Scientist: The target is a DUF3885 domain-containing protein from Exiguobacterium: MKLERYLQTEFQNVTLFEDSFVGKELSIRLELEKNLYQLKDGSDDINFDYFHSVYEKSIALFEDIFREEEQFYLVTHVRSELNFAQKTATKVFHHLKHKNDKYKMEYKKKVINEEEKIIQYAVLLPSKDALDYRMLIKAICNQDFKDLQPRLRHKYTYYPEVFFVNVDRNIILNIFDDRGCFVLFSDEDELNGFRNVYKDNIFDDTY

The starting nanobody, numbered sequentially, is: EVQLVESGGGVVQPGGSLRLSCVASRILIREYVIAWYRQTPGNQRDWLATILYDDHTNYADSVKGRFTVSRDNAKNTVYLQMNSLRPEDTALYYCRDYRYDYWGQGTLVTVSS

Here is the predicted structure of the unmutated complex.
Amino acid sequence: MKLERYLQTEFQNVTLFEDSFVGKELSIRLELEKNLYQLKDGSDDINFDYFHSVYEKSIALFEDIFREEEQFYLVTHVRSELNFAQKTATKVFHHLKHKNDKYKMEYKKKVINEEEKIIQYAVLLPSKDALDYRMLIKAICNQDFKDLQPRLRHKYTYYPEVFFVNVDRNIILNIFDDRGCFVLFSDEDELNGFRNVYKDNIFDDTY
Amino acid sequence: EVQLVESGGGVVQPGGSLRLSCVASRILIREYVIAWYRQTPGNQRDWLATILYDDHTNYADSVKGRFTVSRDNAKNTVYLQMNSLRPEDTALYYCRDYRYDYWGQGTLVTVSS
Repeated sequence: MKLERYLQTEFQNVTLFEDSFVGKELSIRLELEKNLYQLKDGSDDINFDYFHSVYEKSIALFEDIFREEEQFYLVTHVRSELNFAQKTATKVFHHLKHKNDKYKMEYKKKVINEEEKIIQYAVLLPSKDALDYRMLIKAICNQDFKDLQPRLRHKYTYYPEVFFVNVDRNIILNIFDDRGCFVLFSDEDELNGFRNVYKDNIFDDTY
Repeated sequence: EVQLVESGGGVVQPGGSLRLSCVASRILIREYVIAWYRQTPGNQRDWLATILYDDHTNYADSVKGRFTVSRDNAKNTVYLQMNSLRPEDTALYYCRDYRYDYWGQGTLVTVSS
């Protein structure tokens, strides 16, 4: 099943190439850690209590959304200059547990201006066990803190965006960095159930 | 590519004030962690202040109470307000983006009578 056809069928007006979740009727923004800061007070030192909390909460959220034997797309957007040859594999797919899954990759290029492009890569995985999602989620959360490991930084590309698209539940998760994530639903009852569970972590969108 | 450009440096008397600017291109400064550093010849760059996503700020002890970092998202700019300047504040001042580790070219501040 092609990702684009799936999104058109189950999420009608969604494209992952835009700021798709902000202001969407069936989306929620969550904050991961509300009571700690990324740096220790009075210093430039990493507050590891903050990051350990962020890792625990983001991983638990992923596991609540992605259950046993549920298929999902691992999607990444890699932005770069037009003249950059995309021969180097994005580090996102280093987290696949089975190398043969890369041969199922879908690819789409979008030129976004005269200087830059985004390449979308998508791989349909049979379950969460096909992905080292714990390490990938940590790498997403670490993006603004170069002294943390792991990271997905590549010299010639912007930091990749990552989306997890559960095709059995029709739920899309985008952990955008250590601050939080968006969750997009196709079913209002799923949204309302989720909202009740995570009400203390919901970030109020003023739009 | 992303560029950070510092400005606002100059010559000032001890006790004086200056405001430095860090203007970003091709990124929205509000989505980034930005820090100010300074460097004297032959020495490492010293961290001064950091502004986080929600405008939470941290300061080195040497500048706390004298320097203030702030952000104007409409102008895509981070500021360093420097008050009660001392001769030891004479340095080349840099802003730094933590996601990509971009640095500006620096702006020179000289504090002398």

Colleague: Every structure and every effect on binding here is a computed prediction, not a measurement.

Scientist: Is Y100F a gain or a loss for binding?

Colleague: A predicted loss. In the binder's CDR3 loop, Tyr100 lies against target Arg153, Tyr158 and Tyr159, and hydrogen-bonds to the Tyr159 backbone. Phenylalanine lacks the hydroxyl and only grazes Arg153, suggesting that the bond helps seat the ring. The starting design remains the reference.

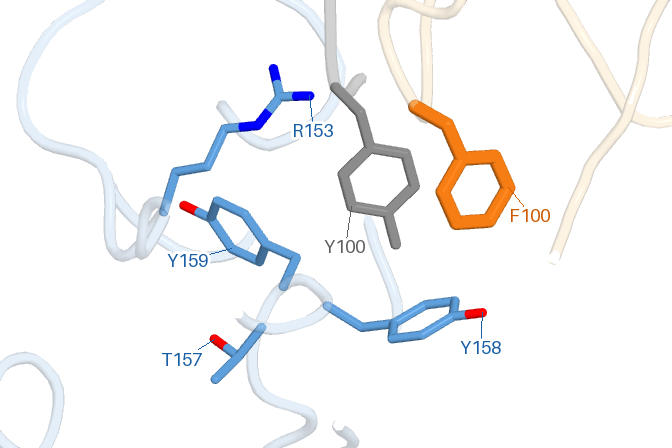
Y100F near target Arg153, Tyr158 and Tyr159, with the old side chain gray, the new one orange and target residues blue. Throughout, dashed lines are the polar contacts of just the one model drawn; a bond that most other predictions lack is treated as absent in the text.

Scientist: Can R99K with Y100F out-bind the reference?

Colleague: No, it is predicted to tie, so neither edit is kept. Lysine preserves binder Arg99's salt bridge to target Asp144, trading a hydrogen bond to target Gln143 for a backbone one with Asp144. Binder Phe100 now rests against target Arg153. Since Y100F alone hurts, lysine seems to compensate.

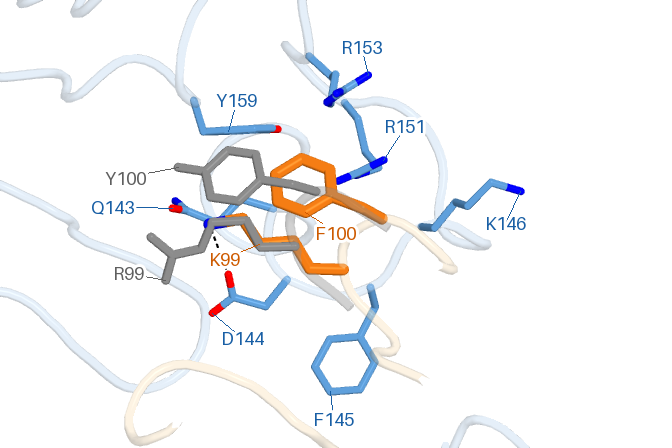
R99K and Y100F near target Gln143, Asp144 and Arg153.

Scientist: If I introduce Y53M and Y59R, does binding go down?

Colleague: Yes, predicted binding drops. Tyr53, in the binder's CDR2, fits against target Gln38, Asp144 and Arg179 and hydrogen-bonds to Asp144 and Asp178. Flexible methionine keeps only the Arg179 contact. Binder position 59 just brushes target Gly42 either way, so losing ring 53 is the likelier cause, though this step doesn't isolate it.

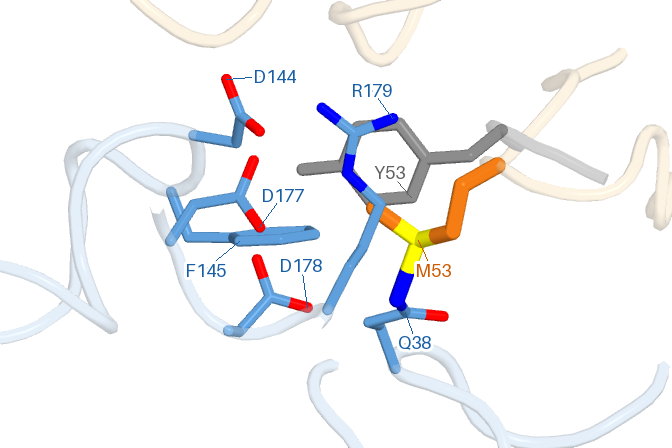
Y53M beside target Gln38, Asp144, Asp178 and Arg179.

Scientist: Should L52Q with R99I bind worse than the reference?

Colleague: Yes, far worse in the prediction, with no reliable bound arrangement. Binder Leu52 had a hydrophobic contact with target Leu39, which polar glutamine probably suits less well. Isoleucine cannot replace Arg99's salt bridge to target Asp144. Either edit could be responsible.

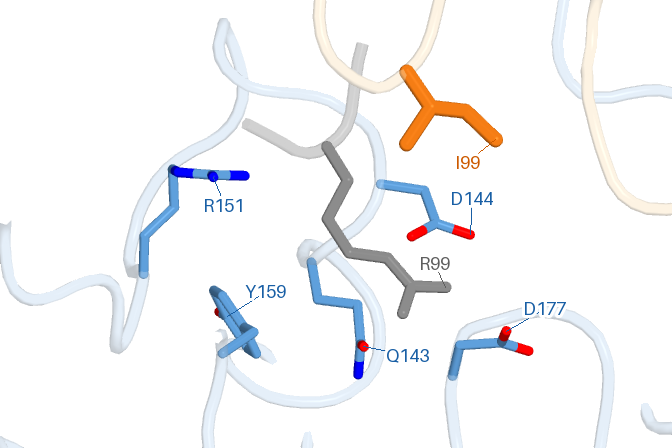
R99I near target Gln143, Asp144 and Arg151.

Scientist: Does Y98Q look like a gain or a loss?

Colleague: Seemingly neither; predicted binding is about level, and the reference stays. The binder's CDR3 Tyr98 leans on target Asp44 and hydrogen-bonds to it. Glutamine only skims target Asp144, Phe145, Lys146 and Arg151, so that Asp44 contact appears dispensable here.

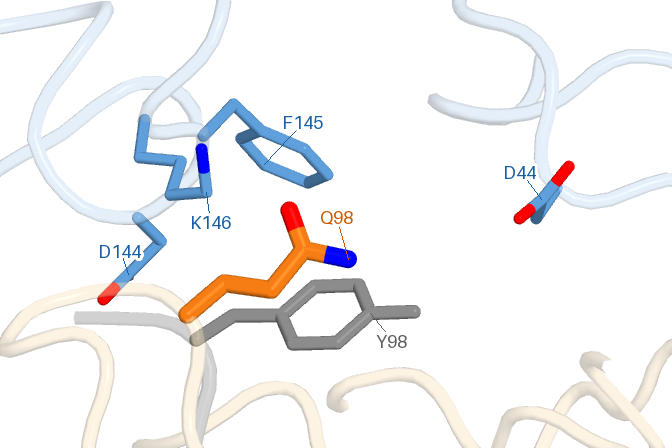
Y98Q among target Asp44, Asp144, Phe145 and Lys146.

Scientist: Can D101G out-bind the reference?

Colleague: Yes, it is predicted to, and it becomes the reference. Binder Asp101 sat against target Lys146, whereas glycine makes no lasting contact. Binder Tyr98 also loses its packing against target Asp44, but binder Tyr102 gains a hydrogen bond to target Arg153. Glycine's backbone freedom may let CDR3 settle more favorably.

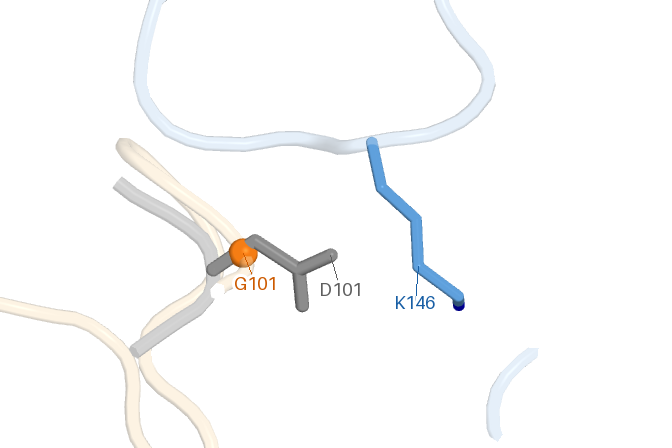
D101G beside target Lys146.

Scientist: If I add L28I and V33P, does binding go down?

Colleague: Yes, computed binding drops. Both sit in the binder's CDR1, where position 28 has no persistent target contact either way. Pro33 presses more closely on target Phe145 than valine did, but binder Tyr100 loses its bond to target Tyr159, and binder Val2 leaves target Tyr158. Those losses may outweigh the closer fit.

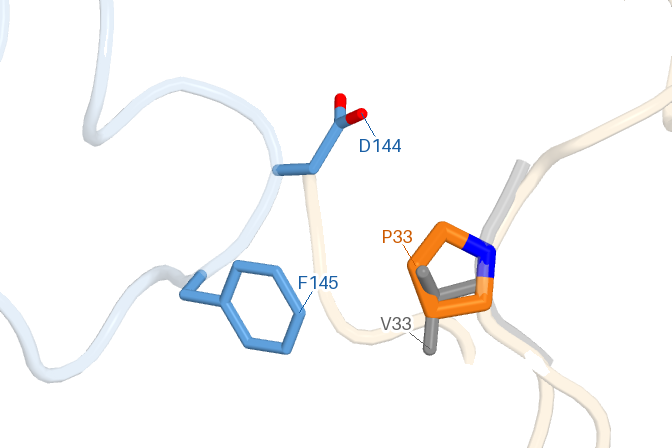
V33P near target Asp144 and Phe145.

Scientist: Should L52A bind worse than the reference?

Colleague: Yes, it is expected to bind far worse. Binder Leu52 nestles against target Leu39, while alanine loses that contact and merely grazes target Gln38. New backbone hydrogen bonds elsewhere don't make up for it, suggesting that this spot needs a hydrophobic side chain with enough reach.

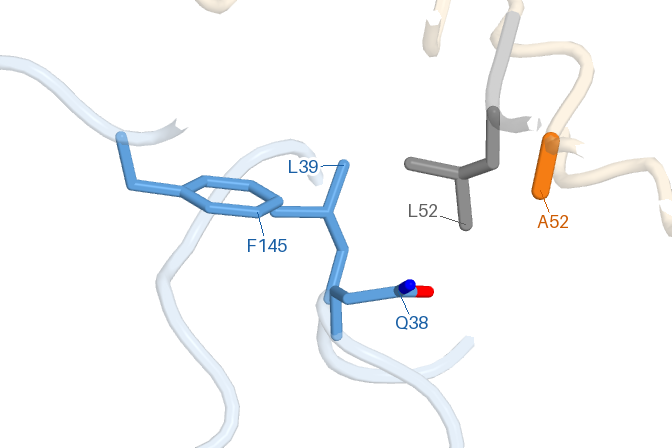
L52A near target Gln38, Leu39 and Phe145.

Scientist: Is Y98Q with Y100I a gain or a loss?

Colleague: A large predicted loss, leaving the binder's placement uncertain. Binder Tyr98 engaged target Asp44 and Phe145, while Tyr100 reached target Arg153, Tyr158 and Tyr159. Y98Q was tolerated earlier, which casts suspicion on replacing a flat ring with branched isoleucine, but the reference has since changed.

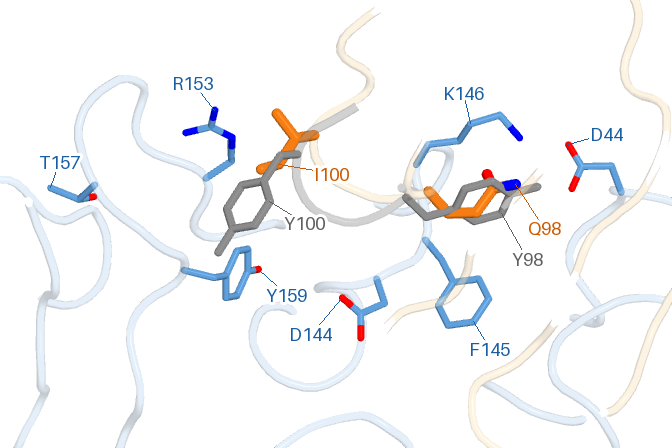
Y98Q and Y100I laid onto the earlier design's pose, near target Asp44, Phe145, Arg153 and Tyr159.

Scientist: Can R99W out-bind the reference?

Colleague: No, it falls far short in the prediction, and no dependable complex emerges. Binder Arg99 formed a salt bridge with target Asp144 and hydrogen bonds with target Gln143 and Arg151. Bulky, uncharged tryptophan probably suits this polar site poorly.

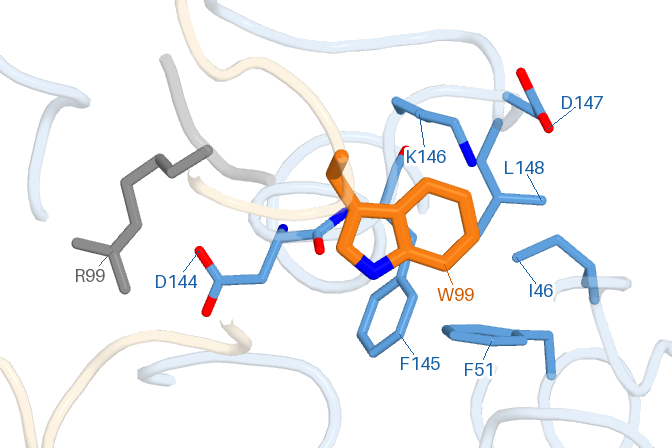
R99W laid onto the earlier design's pose, near target Asp144, Phe145 and Lys146.

Scientist: If I introduce Y53F and Y100F, does binding go down?

Colleague: No, predicted binding goes up, and both join D101G in the reference. Binder Phe53 gives up the hydrogen bonds to target Asp144 and Asp178, but adds target Gln38 and Phe145 to its packing against Asp144 and Arg179. Binder Phe100 shifts from target Arg153, Tyr158 and Tyr159 to Thr157. Ring fit may matter more than the hydroxyls here. Y100F hurt the starting design, so it may depend on context or simply be carried by Y53F.

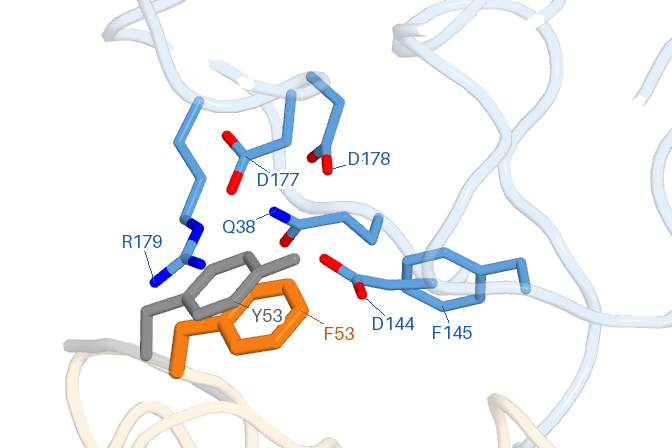
Y53F among target Gln38, Asp144, Phe145 and Arg179.

Scientist: Should Y32K with R99F bind worse than the reference?

Colleague: Yes, far worse as modelled, with no trustworthy docking position. The binder's CDR1 Tyr32 only brushed target Thr157, whereas Arg99 paired with target Asp144. Losing that charge pair is the likelier explanation, though Y32K may contribute.

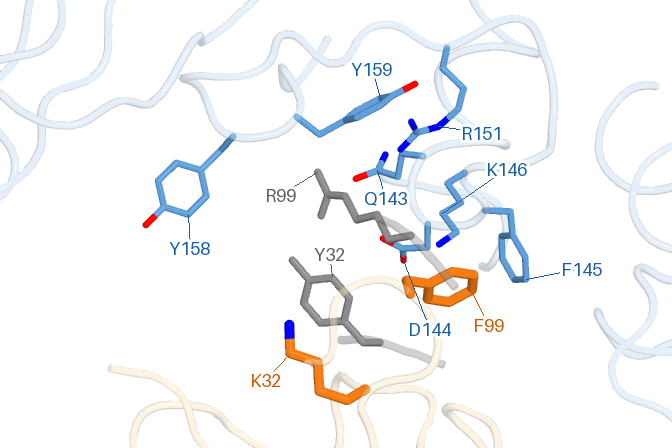
R99F and Y32K with target Asp144, Arg151 and Tyr158.

Scientist: Would you call N58A with R96D a gain or a loss?

Colleague: A large computed loss, with the new contacts unresolved. The binder's CDR2 Asn58 hydrogen-bonded to the backbone of target Lys40 and Ser43, which alanine's side chain cannot do. In CDR3, Arg96 sat near the likewise positive target Lys146, so aspartate looks sensible, but the pair doesn't reveal its own effect.

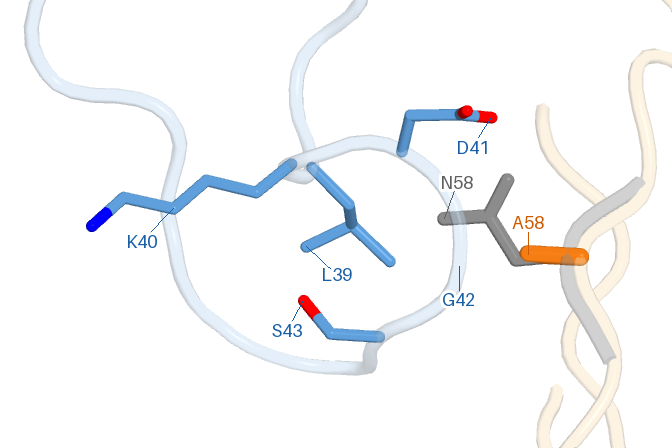
N58A laid onto the earlier design's pose, beside target Lys40, Gly42 and Ser43.

Scientist: Can R96Y with Y98H out-bind the reference?

Colleague: Yes, by prediction it can, and both edits are kept. Neutral Tyr96 lightly touches target Lys146, removing the like-charge pairing. Binder His98 loses tyrosine's contact with target Leu39, keeps those with Phe145 and the Lys146 backbone, and hydrogen-bonds to target Asp44. Binder Tyr37 and Thr50 also gain bonds to Asp44. Reduced repulsion and this polar network may both help.

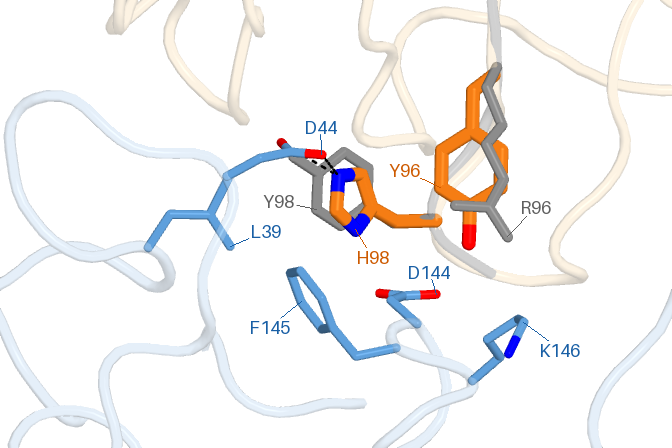
Y98H and R96Y near target Asp44, Phe145 and Lys146.

Scientist: If I introduce N58R and G101S, does binding go down?

Colleague: Yes, predicted binding drops sharply, and the binder finds no convincing position. Long arginine may not fit where binder Asn58 met target Lys40, Gly42 and Ser43. Binder Gly101 scarcely touched target Lys146, but serine could restrict the loop. The two effects can't be separated.

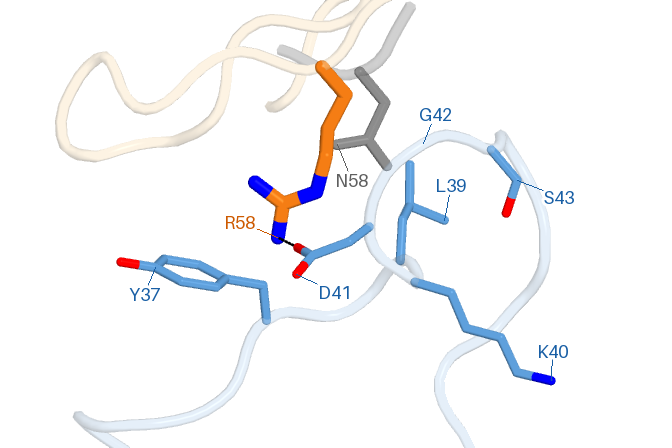
N58R beside target Lys40, Gly42 and Ser43.

Scientist: Should A35P bind worse than the reference?

Colleague: Yes, it is predicted to bind far worse. At the end of the binder's CDR1, proline sits against target Asp44, which alanine hardly reached. Binder Phe53 loses target Phe145, but binder Trp47 gains a bond to Asp44, so the contacts don't explain a drop this large. Proline may strain the binder's backbone.

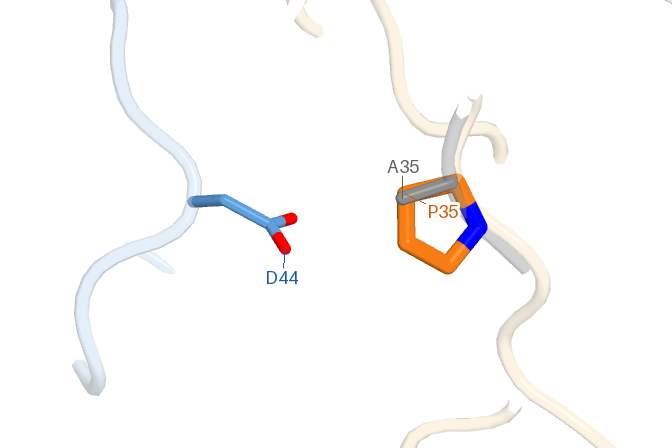
A35P beside target Asp44.

Scientist: Which design comes out best?

Colleague: The one carrying Y53F, R96Y, Y98H, Y100F and D101G. It is predicted to bind far better than the start, with a confidently modelled interface: EVQLVESGGGVVQPGGSLRLSCVASRILIREYVIAWYRQTPGNQRDWLATILFDDHTNYADSVKGRFTVSRDNAKNTVYLQMNSLRPEDTALYYCYDHRFGYWGQGTLVTVSS

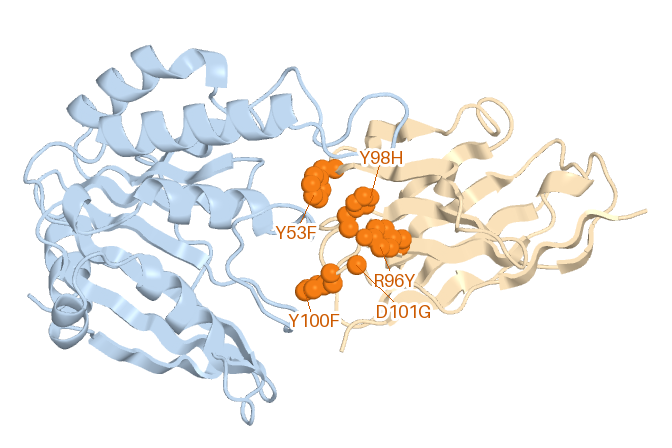
The whole final complex, with the target pale blue, the binder pale orange and side chains that differ from the start as orange spheres.

Scientist: What does this target want from a binder?

Colleague: In the binder's CDR2, the predictions favor a leucine-sized hydrophobic side chain at 52 against target Leu39, and an aromatic ring at 53 against target Gln38, Asp144, Phe145 and Arg179. Binder Asn58 seems worth keeping for its bonds to the target backbone, though it was never edited alone.

In CDR3, they favor a positive charge at 99 for target Asp144, an aromatic ring at 100 and glycine at 101. Binder Tyr96 and His98 are favored as a pair, placing a neutral residue by target Lys146 and a hydrogen-bonding one by target Asp44. Binder Thr50 and framework Tyr37 and Trp47 also engage Asp44, although no edit tests them.

The predictions argue against shrinking binder position 52, putting hydrophobic residues at 99, or placing proline at 35. They also favor judging edits in context, since an edit that costs predicted binding alone can belong to a better combination.